The target is a carboxypeptidase-like regulatory domain-containing protein from a Flavobacteriaceae bacterium.

Target sequence: MKLFTSILMLLIVSFAGAQEKGAIQGTVLDVEANNEPLAFAKIYVKDSKANSSTDLYGTYYMNLEPGTYTLVFGFAGYQKVEVPNIIVKAGEVTTLENTILVALQIPTNLEVSKKSILKETTASLYNN

Starting minibinder sequence: SEERLEKAYEKLEKIYRLSEKYATLQQELVPENKEAVELFEEVIELVKEYRKNPEEVEEVIEEQEDRVDELKDEVEEALKEAKKKLKKKAKKNQ

Folding the sequences together gives this model.
């Protein structure tokens, strides 16, 4: 009787300690690859040093103190995606909807150059 | 000429995107093969140069597409092998 009760109380205390933190999990997809999972995408917690990366299956899992967070998803050559107002509760896992990364159609410098070239060409034709 | 210029920028964007993606994957999967990452980075630098006069360098753009496609296939094989090893490791740990 007392031994089973003591073991149960030890298990409850251990479980309660694990519930002080929560977690965020989800999957990152690559639109350019037919929405395939994107491995090694980077996830940063805004205004924090906390970060994570997706695994070979495009999934991530982050342990965080309870609170409200903004995650920034990135991958070289892709547009960054911010997901604000993520609530993390103690002992709970918050599962986000799939985060879809879209390739940079043209990096800011390339897009500016393309527009400048097109403007010059159009102006030349128009002034003739 | 406007259609040709637009197509050239589309090719540059594709080459840039693929090179960035597969350079990252290569570095994560087989970091000891620094030569492969350097080849992707070389393509990235060429793309930055091509954006100035993309219609004049179309043949070089096509060559870079072929290089990236070949390197991509090698990285995709490495990714498949890494997934296979992970599956085998997880099964053995059961």
């Amino acid at each position: 009787m007392k031994l089973f009760t003591s073991i149960l109380m030890l298990l409850i205390v251990s479980f309660a300690g694990a519930q002080e933190k929560g977690a965020i999990q989800g999957t990152v997809l690559d639109v350019e690859a037919n929405n395939e999972p994107l491995a090694f995408a980077k996830i940063y917690v805004k205004d924090s040093k906390a970060n994570s990366s997706t695994d070979l299956y495009g999934t991530y899992y982050m342990n965080l103190e309870p609170g409200t967070y903004t995650l920034v998803f990135g991958f070289a050559g892709y547009q960054k995606v911010e997901v604000p107002n993520i609530i993390v509760k103690a002992g709970e896992v918050t599962t986000l909807e799939n985060t879809i990364l879209v390739a940079l159609q043209i990096p800011t410098n390339l897009e500016v150059s393309k527009k400048s070239i097109l403007k010059e060409t159009t102006a030349s034709l128009y002034n003739n | 000429s406007e259609e040709r210029l637009e197509k050239a920028y589309e090719k540059l964007e594709k080459i840039y995107r693929l090179s960035e993606k597969y350079a990252t994957l290569q570095q994560e999967l087989v970091p000891e093969n620094k030569e492969a990452v350097e080849l992707f980075e070389e393509v990235i630098e060429l793309v930055k140069e091509y954006r100035k006069n993309p219609e004049e360098v179309e043949e070089v753009i096509e060559e870079q597409e072929d290089r990236v496609d070949e390197l991509k296939d090698e990285v995709e094989e490495a990714l498949k092998e890494a997934k296979k090893k992970l599956k085998k490791k997880a099964k053995k740990n059961q």

The structures and binding effects described here, however plausible, are computed rather than measured.

## Mutant 1: R51V

Arg51, in the binder's second helix, rests against target Leu110. Binding-wise, the R51V variant is predicted to be essentially unchanged, and the starting design remains the running best. Val51 only grazes target Ile106, the pose shifts, and binder Tyr9 leaves target Lys114 and Ile117. These contacts seem dispensable at this stage.

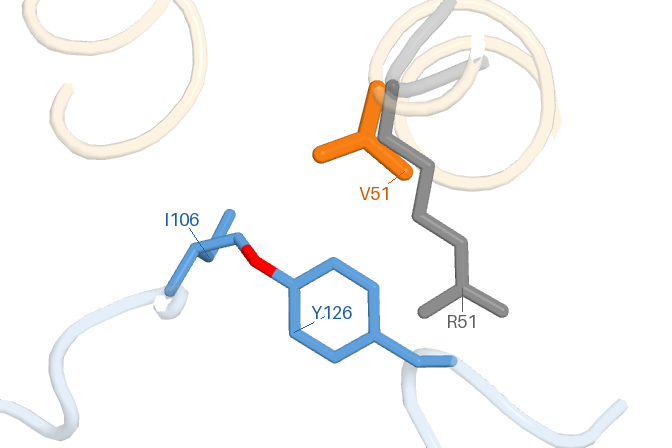
R51V near target Ile106 and Tyr126, with the old binder laid onto the new pose, the old side chain gray, the new one orange and target residues blue. Each close-up shows one of several predicted models, with close polar atoms joined by dashes; the text follows the consensus of the predictions, so the two can differ.

## Mutant 2: L25R and K52G

Binder Leu25, in the first helix, lies against target Ala39 and Phe40, while Lys52, in the second, skims target Ile117. For L25R with K52G, predicted binding is much lower. No reliable pose emerges. Arginine may put a charge on a nonpolar patch, and glycine may weaken its helix, but the two effects cannot be separated.

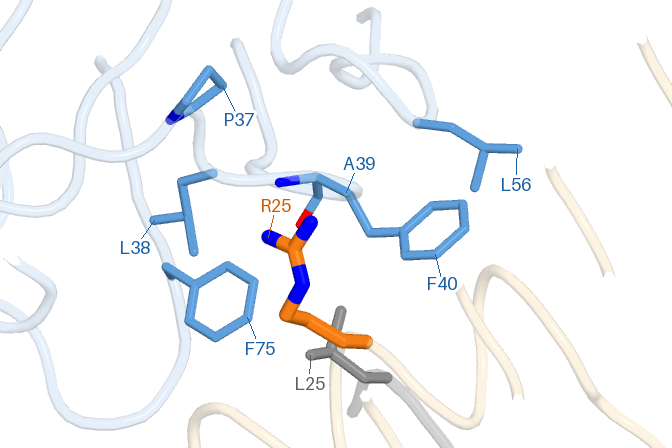
L25R overlaid on the earlier pose, near target Ala39, Phe40 and Phe75.

## Mutant 3: E13G and K83E

Binder Glu13, in the first helix, contacts target Gln105 and Ile106; Lys83, in the third, contacts target Leu56 and Tyr57. Per the model, E13G with K83E probably impairs recognition of the target. The complex cannot be placed with confidence. Glycine removes a side chain and glutamate shortens one while reversing its charge, so packing could suffer at either site.

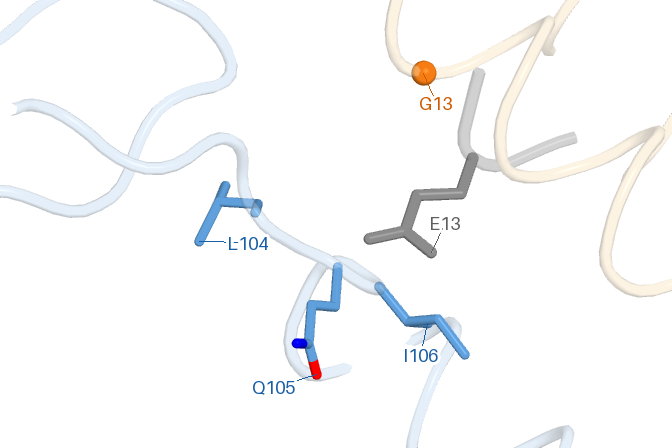
E13G overlaid on the earlier pose, near target Gln105 and Ile106.

## Mutant 4: E13A and K21W

Alongside Glu13, this mutant changes binder Lys21, a first-helix residue that forms a salt bridge with target Asp30 and leans on Phe75. With E13A and K21W, the modelled hold on the target loosens. The pose is uncertain. Alanine suits a helix but offers little reach toward target Ile106, and bulky, neutral tryptophan cannot replace the salt bridge; either might be responsible.

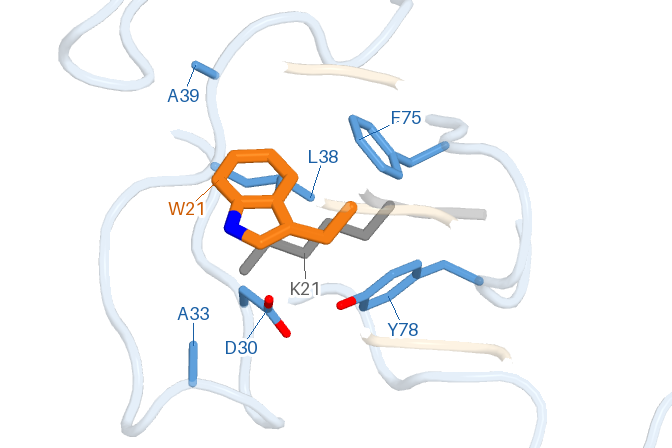
K21W overlaid on the earlier pose, near target Asp30, Phe75 and Tyr78.

## Mutant 5: E13P and K83A

The changes fall on binder Glu13, beside target Gln105 and Ile106, and Lys83, beside target Leu56 and Tyr57. Binding-wise, the E13P and K83A variant is expected to be impaired. It has no dependable docked structure. Proline tends to disrupt a helix, and alanine lacks the carbon chain that lysine lays against the target.

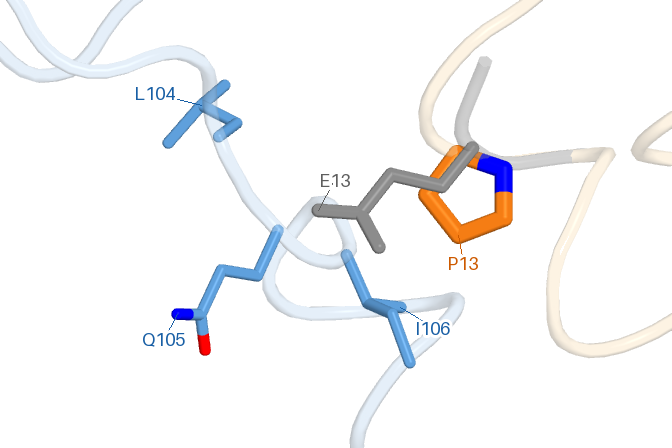
E13P overlaid on the earlier pose, near target Leu104, Gln105 and Ile106.

## Mutant 6: E6M and K83S

Binder Glu6, early in the first helix, only brushes target Lys114, whereas Lys83 lies against target Leu56 and Tyr57. For E6M with K83S, computed binding is lower. The binder's placement is unresolved. Glutamate, alanine and serine at position 83 have now all accompanied losses, which suggests that lysine's long side chain is useful, although each came with a second change.

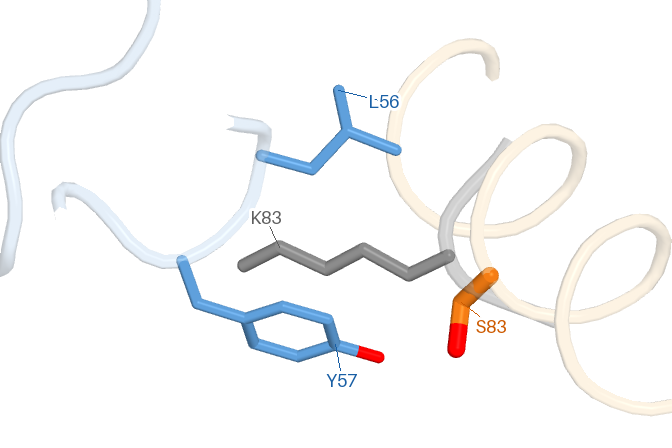
K83S overlaid on the earlier pose, near target Leu56 and Tyr57.

## Mutant 7: R17Y and K21M

In the binder's first helix, Arg17 contacts target Glu32 and Ala103, and Lys21 pairs with target Asp30. Per the model, R17Y with K21M probably weakens recognition of the target. No convincing pose is found. Both changes remove positive charge facing acidic target residues, a plausible cause that cannot be assigned to either one here.

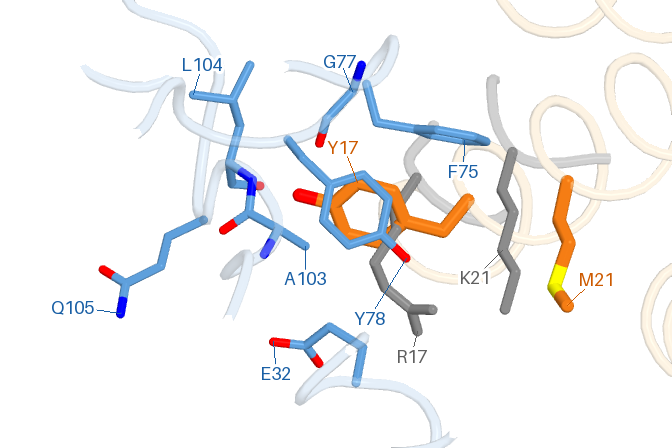
R17Y and K21M overlaid on the earlier pose, near target Glu32, Phe75, Tyr78 and Ala103.

## Mutant 8: A82W and L86I

In the binder's third helix, Ala82 sits against target Leu56 and Leu86 against target Tyr57. With A82W and L86I, the predicted hold on the target loosens. The docking is again uncertain. Tryptophan may be too large for a space that alanine fills, though the altered branching of isoleucine could also contribute.

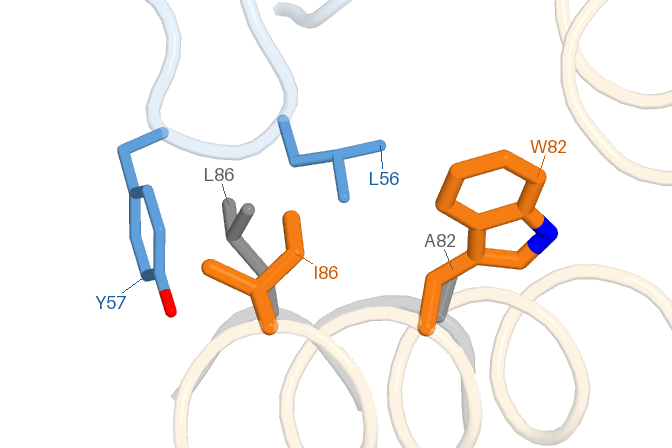
A82W and L86I overlaid on the earlier pose, near target Leu56 and Tyr57.

## Mutant 9: E20Q and L79M

Binder Glu20, in the first helix, lies over target Gly77, and Leu79, in the third, has only glancing contact with target Leu56. Binding-wise, the E20Q and L79M variant is predicted to be greatly improved. It becomes the running best, and both changes are carried forward.

Gln20 stays over target Gly77, while Met79 settles against Leu56. The pose shifts, taking binder Tyr9 off target Lys114 and Ile117, and binder Leu86 off target Tyr57. Neutral glutamine may sit more comfortably than a carboxylate against the target's loop, and flexible methionine may reach Leu56 more easily, but neither can be credited alone.

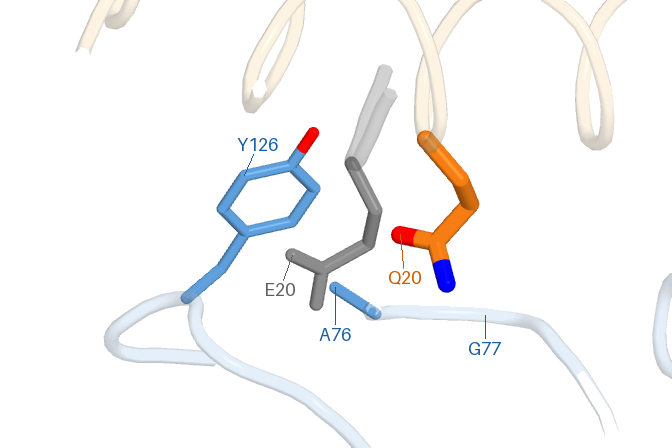
E20Q beside target Ala76, Gly77 and Tyr126.

## Mutant 10: Q20L and K21I

In the new running best, binder Gln20 contacts target Gly77, and Lys21 retains target Asp30 and Phe75. For Q20L with K21I, predicted binding is far lower. No trustworthy complex results. Two hydrocarbon side chains can supply neither hydrogen bonds nor the salt bridge, which probably leaves target Asp30 without its partner.

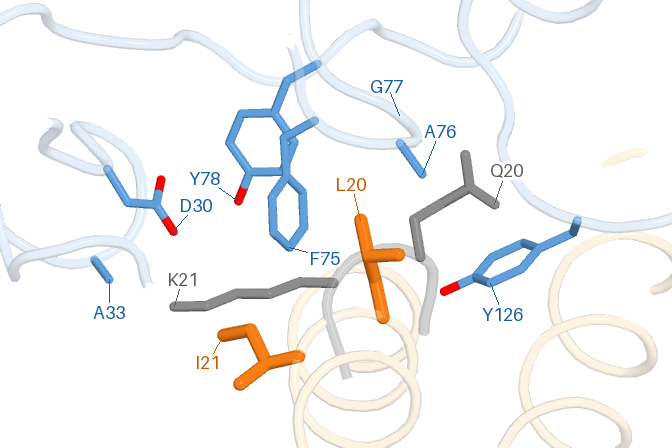
Q20L and K21I overlaid on the earlier pose, near target Asp30, Phe75 and Gly77.

## Mutant 11: L12A and K87R

Binder Leu12, in the first helix, and Lys87, in the third, lightly touch target Ile106 and Tyr57, respectively. Per the model, L12A with K87R probably impairs recognition of the target. Both new residues remain marginal to the interface. In a shifted pose, binder Glu6 gains a salt bridge to target Lys114, binder Tyr9 and Pro54 meet target Ile117, and Gln20 leaves target Gly77. These contacts do not readily explain the decline.

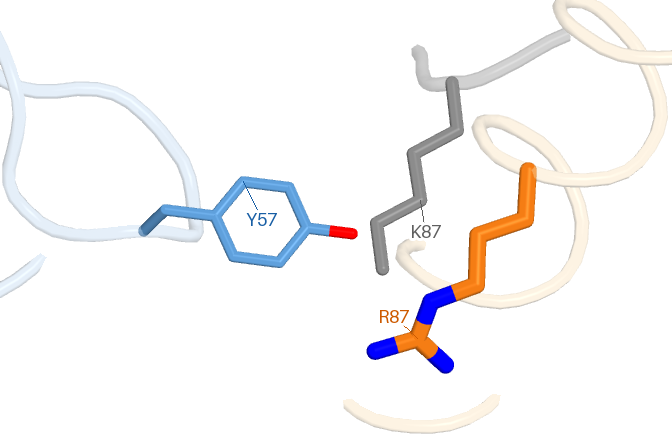
K87R beside target Tyr57.

## Mutant 12: K21M

Binder Lys21, which bridges to target Asp30 and rests on Phe75, is changed alone. With K21M, the modelled hold on the target loosens sharply. A well-defined pose is lost. Methionine keeps a long, flexible chain but lacks the charged tip, so the salt bridge is probably what matters. That reading also fits the earlier mutants with tryptophan, methionine or isoleucine here.

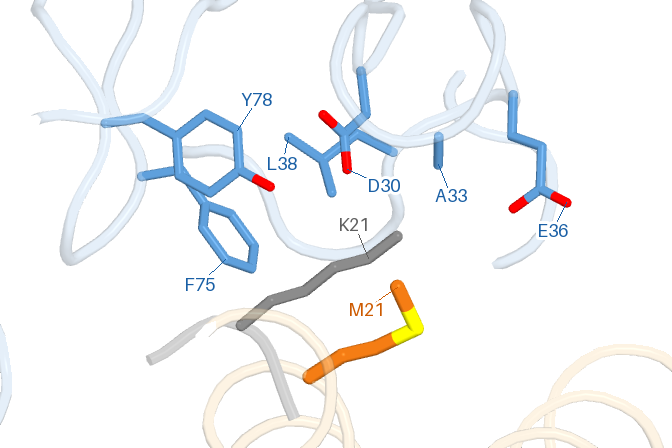
K21M overlaid on the earlier pose, near target Asp30, Glu36 and Phe75.

## Mutant 13: V57A and L86A

Both positions belong to the binder's third helix: Val57 has no consistent target contact, and Leu86 now lies against target Leu56. Binding-wise, the V57A and L86A variant is predicted to be improved. It becomes the running best, keeping both changes.

Neither alanine steadily touches the target, but the pose shifts. Binder Tyr16 gains contact with target Leu110 and a hydrogen bond to Ser113, and binder Leu25 exchanges target Phe40 for Phe75. Binder Glu13 loses a hydrogen bond to the backbone of target Ile106, and Gln20 leaves target Gly77. The benefit is presumably indirect, with one or both smaller side chains allowing the binder to reseat.

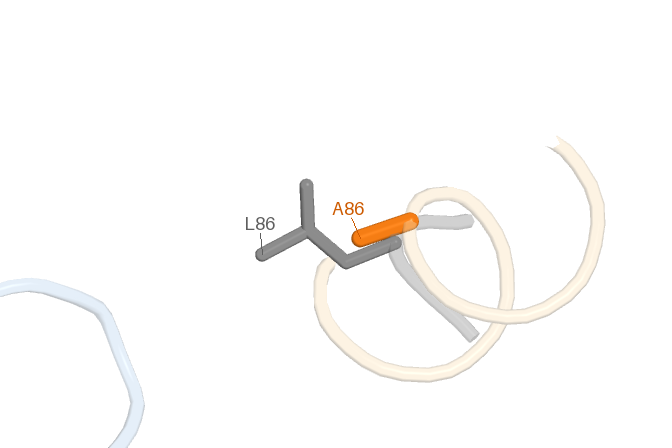
L86A with the old binder laid onto the new pose, where no target residue is close enough to be drawn.

## Mutant 14: E13V and Y16D

Binder Glu13 contacts target Ile106. One turn along the helix, Tyr16 covers target Ile106, Pro107 and Leu110 and hydrogen-bonds to Ser113. For E13V with Y16D, expected binding is much lower. The binder finds no secure placement. Aspartate puts a short, charged group where a ring covered nonpolar surface, a likely penalty, although valine may share the blame.

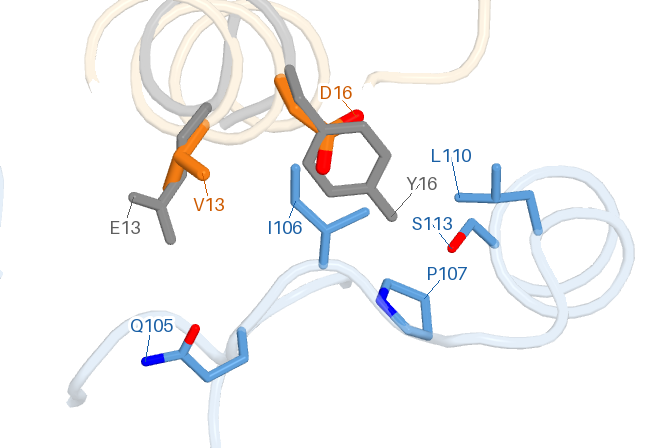
E13V and Y16D overlaid on the earlier pose, near target Ile106, Pro107, Leu110 and Ser113.

## Mutant 15: I44V

Binder Ile44, in the second helix, meets Leu110 and Lys114 on a target helix. Per the model, I44V probably leaves recognition of the target intact, and the change is not retained. Val44 keeps target Leu110 but loses Lys114, while target Ser113 loses its hydrogen bond with binder Tyr16 and its contact with binder Phe40. A smaller nonpolar residue apparently suffices, and that hydrogen bond seems inessential.

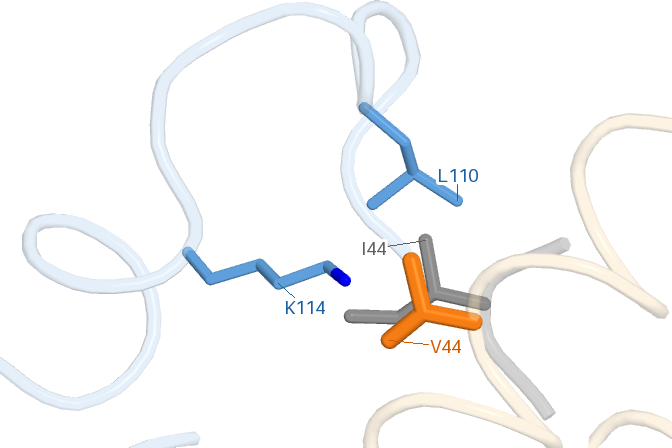
I44V beside target Leu110 and Lys114.

## Mutant 16: R17H

Binder Arg17 lies against target Glu32 and Ala103 and now forms a salt bridge with Glu32. With R17H, the predicted hold on the target tightens. The change is carried into a new running best.

His17 gives up the salt bridge but still contacts both residues, and it also meets and hydrogen-bonds to target Tyr78. Elsewhere, binder Tyr16 and Ile44 gain contact with target Ser113, and binder Glu41 with target Ile117. Binder Tyr16 leaves target Leu110, Lys48 loses a salt bridge to target Glu111, and Arg51 loses a hydrogen bond to the backbone of target Ile106. A compact polar ring seems to suit position 17 better than a long cation. The earlier tyrosine is no fair comparison, since it came with K21M.

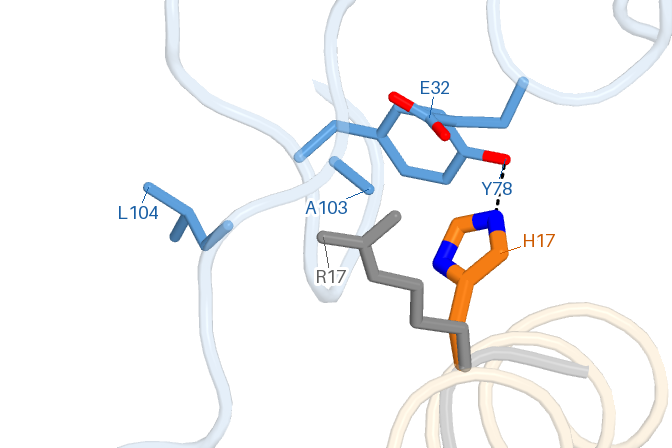
R17H beside target Glu32, Tyr78 and Ala103.

## Mutant 17: L12T and E41R

Binder Leu12 grazes target Ile106, and Glu41, in the second helix, rests against target Ile117. Binding-wise, the L12T and E41R variant is predicted to be severely impaired. Its pose is indeterminate. Arginine may be repelled by the target's lysine-rich helical region. Alternatively, Leu12 may support the binder's own fold, which would also fit the decline with L12A.

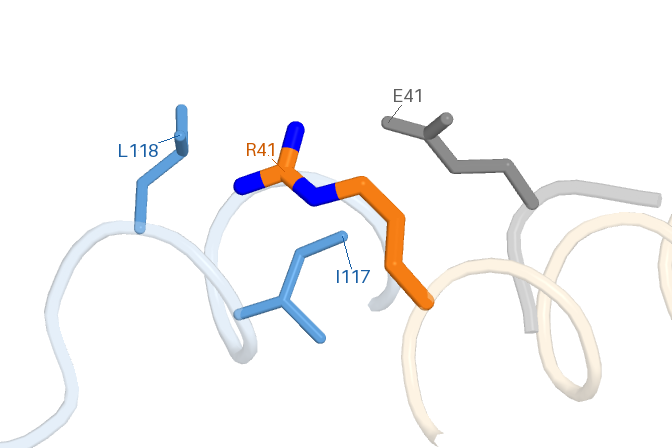
E41R overlaid on the earlier pose, near target Ile117 and Leu118.

## Mutant 18: Y16K and Q20I

Binder Tyr16 contacts target Ile106, Pro107 and Ser113, hydrogen-bonding to the serine, while Gln20 now hydrogen-bonds to target Ser116. For Y16K with Q20I, computed binding is far lower. In a shifted pose, Lys16 touches target Ile106 and hydrogen-bonds to its backbone, and Ile20 lies on target Ala76 and Gly77. Binder Gln27 loses a hydrogen bond to the backbone of target Ile117, and binder Phe40 and Glu41 lose target Ser113 and Ile117, respectively. The new contacts apparently cannot make up for this retreat from the target's helix.

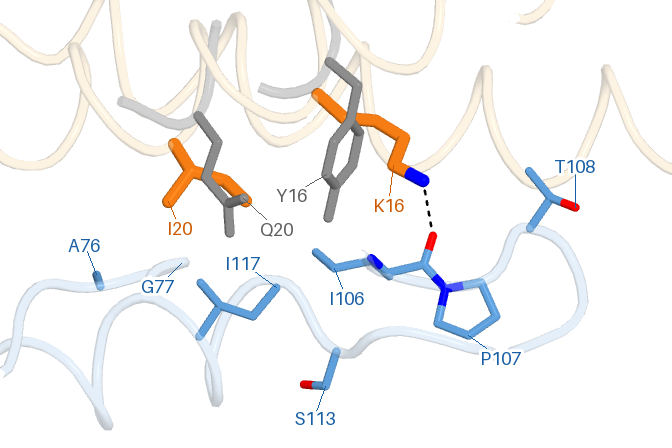
Y16K and Q20I near target Ala76, Gly77, Ile106, Pro107 and Ser113.

## Mutant 19: Y16F and E28D

Binder Tyr16 spans target Ile106, Pro107 and Ser113, and Glu28, in the same helix, lies on target Phe40 and forms a salt bridge with Lys42. Per the model, Y16F with E28D probably impairs recognition of the target greatly. No credible pose remains. Phenylalanine lacks the hydroxyl that bonds to target Ser113, and aspartate may be too short to reach Lys42. The I44V mutant tolerated losing that hydrogen bond, which casts suspicion on E28D without isolating it.

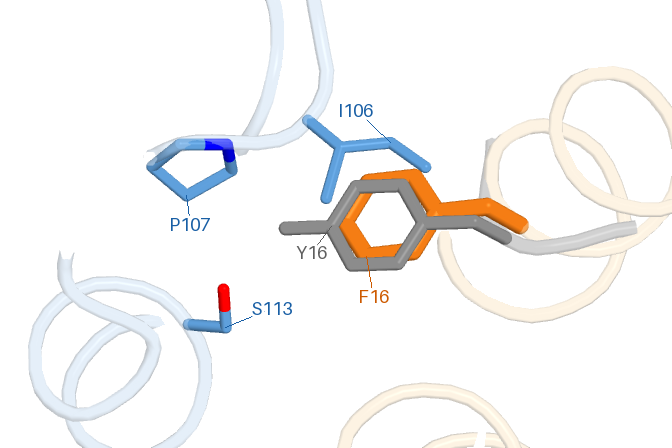
Y16F overlaid on the earlier pose, near target Ile106, Pro107 and Ser113.

## What the predictions favor

The best design overall is mutant 16, which carries R17H, E20Q, V57A, L79M and L86A. It is predicted to bind far better than the starting design, with a confidently modelled interface.

Final sequence: SEERLEKAYEKLEKIYHLSQKYATLQQELVPENKEAVELFEEVIELVKEYRKNPEEAEEVIEEQEDRVDELKDEVEEAMKEAKKKAKKKAKKNQ

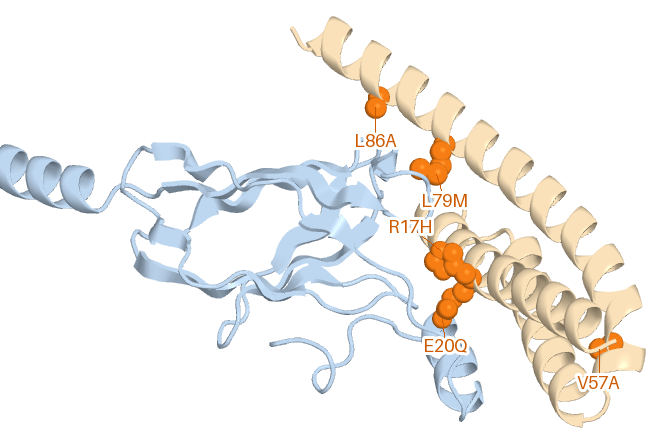
The final complex, with the target pale blue, the binder pale orange and the side chains that differ from the start as orange spheres.

The binder's first helix carries much of the interface. Single changes give the firmest guidance: the predictions favor lysine at position 21, bridging to target Asp30, and histidine at 17, hydrogen-bonding to target Tyr78. Paired changes more tentatively favor Tyr16 and Glu13 against target Ile106, neutral but polar Gln20 by target Ser116, nonpolar Leu25 on target Phe75, and the full reach of Glu28 toward target Phe40 and Lys42.

The second helix meets target Leu110, Ser113 and Ile117 largely through nonpolar residues, binder Val37, Phe40, Ile44 and Val47, with valine tolerated at 44. On the third, the predictions lean toward small Ala82 and long Lys83 at the target's Leu56 and Tyr57 loop, along with Met79 and alanines at 57 and 86, whose individual contributions are unknown.

Above all, the predictions argue against removing the charge at binder position 21. With less certainty, they discourage glycine or proline at 13, replacing Tyr16, hydrocarbon side chains at 20, arginine at 25 or 41, bulk at 82, and shortening the side chains at 12, 28 or 83.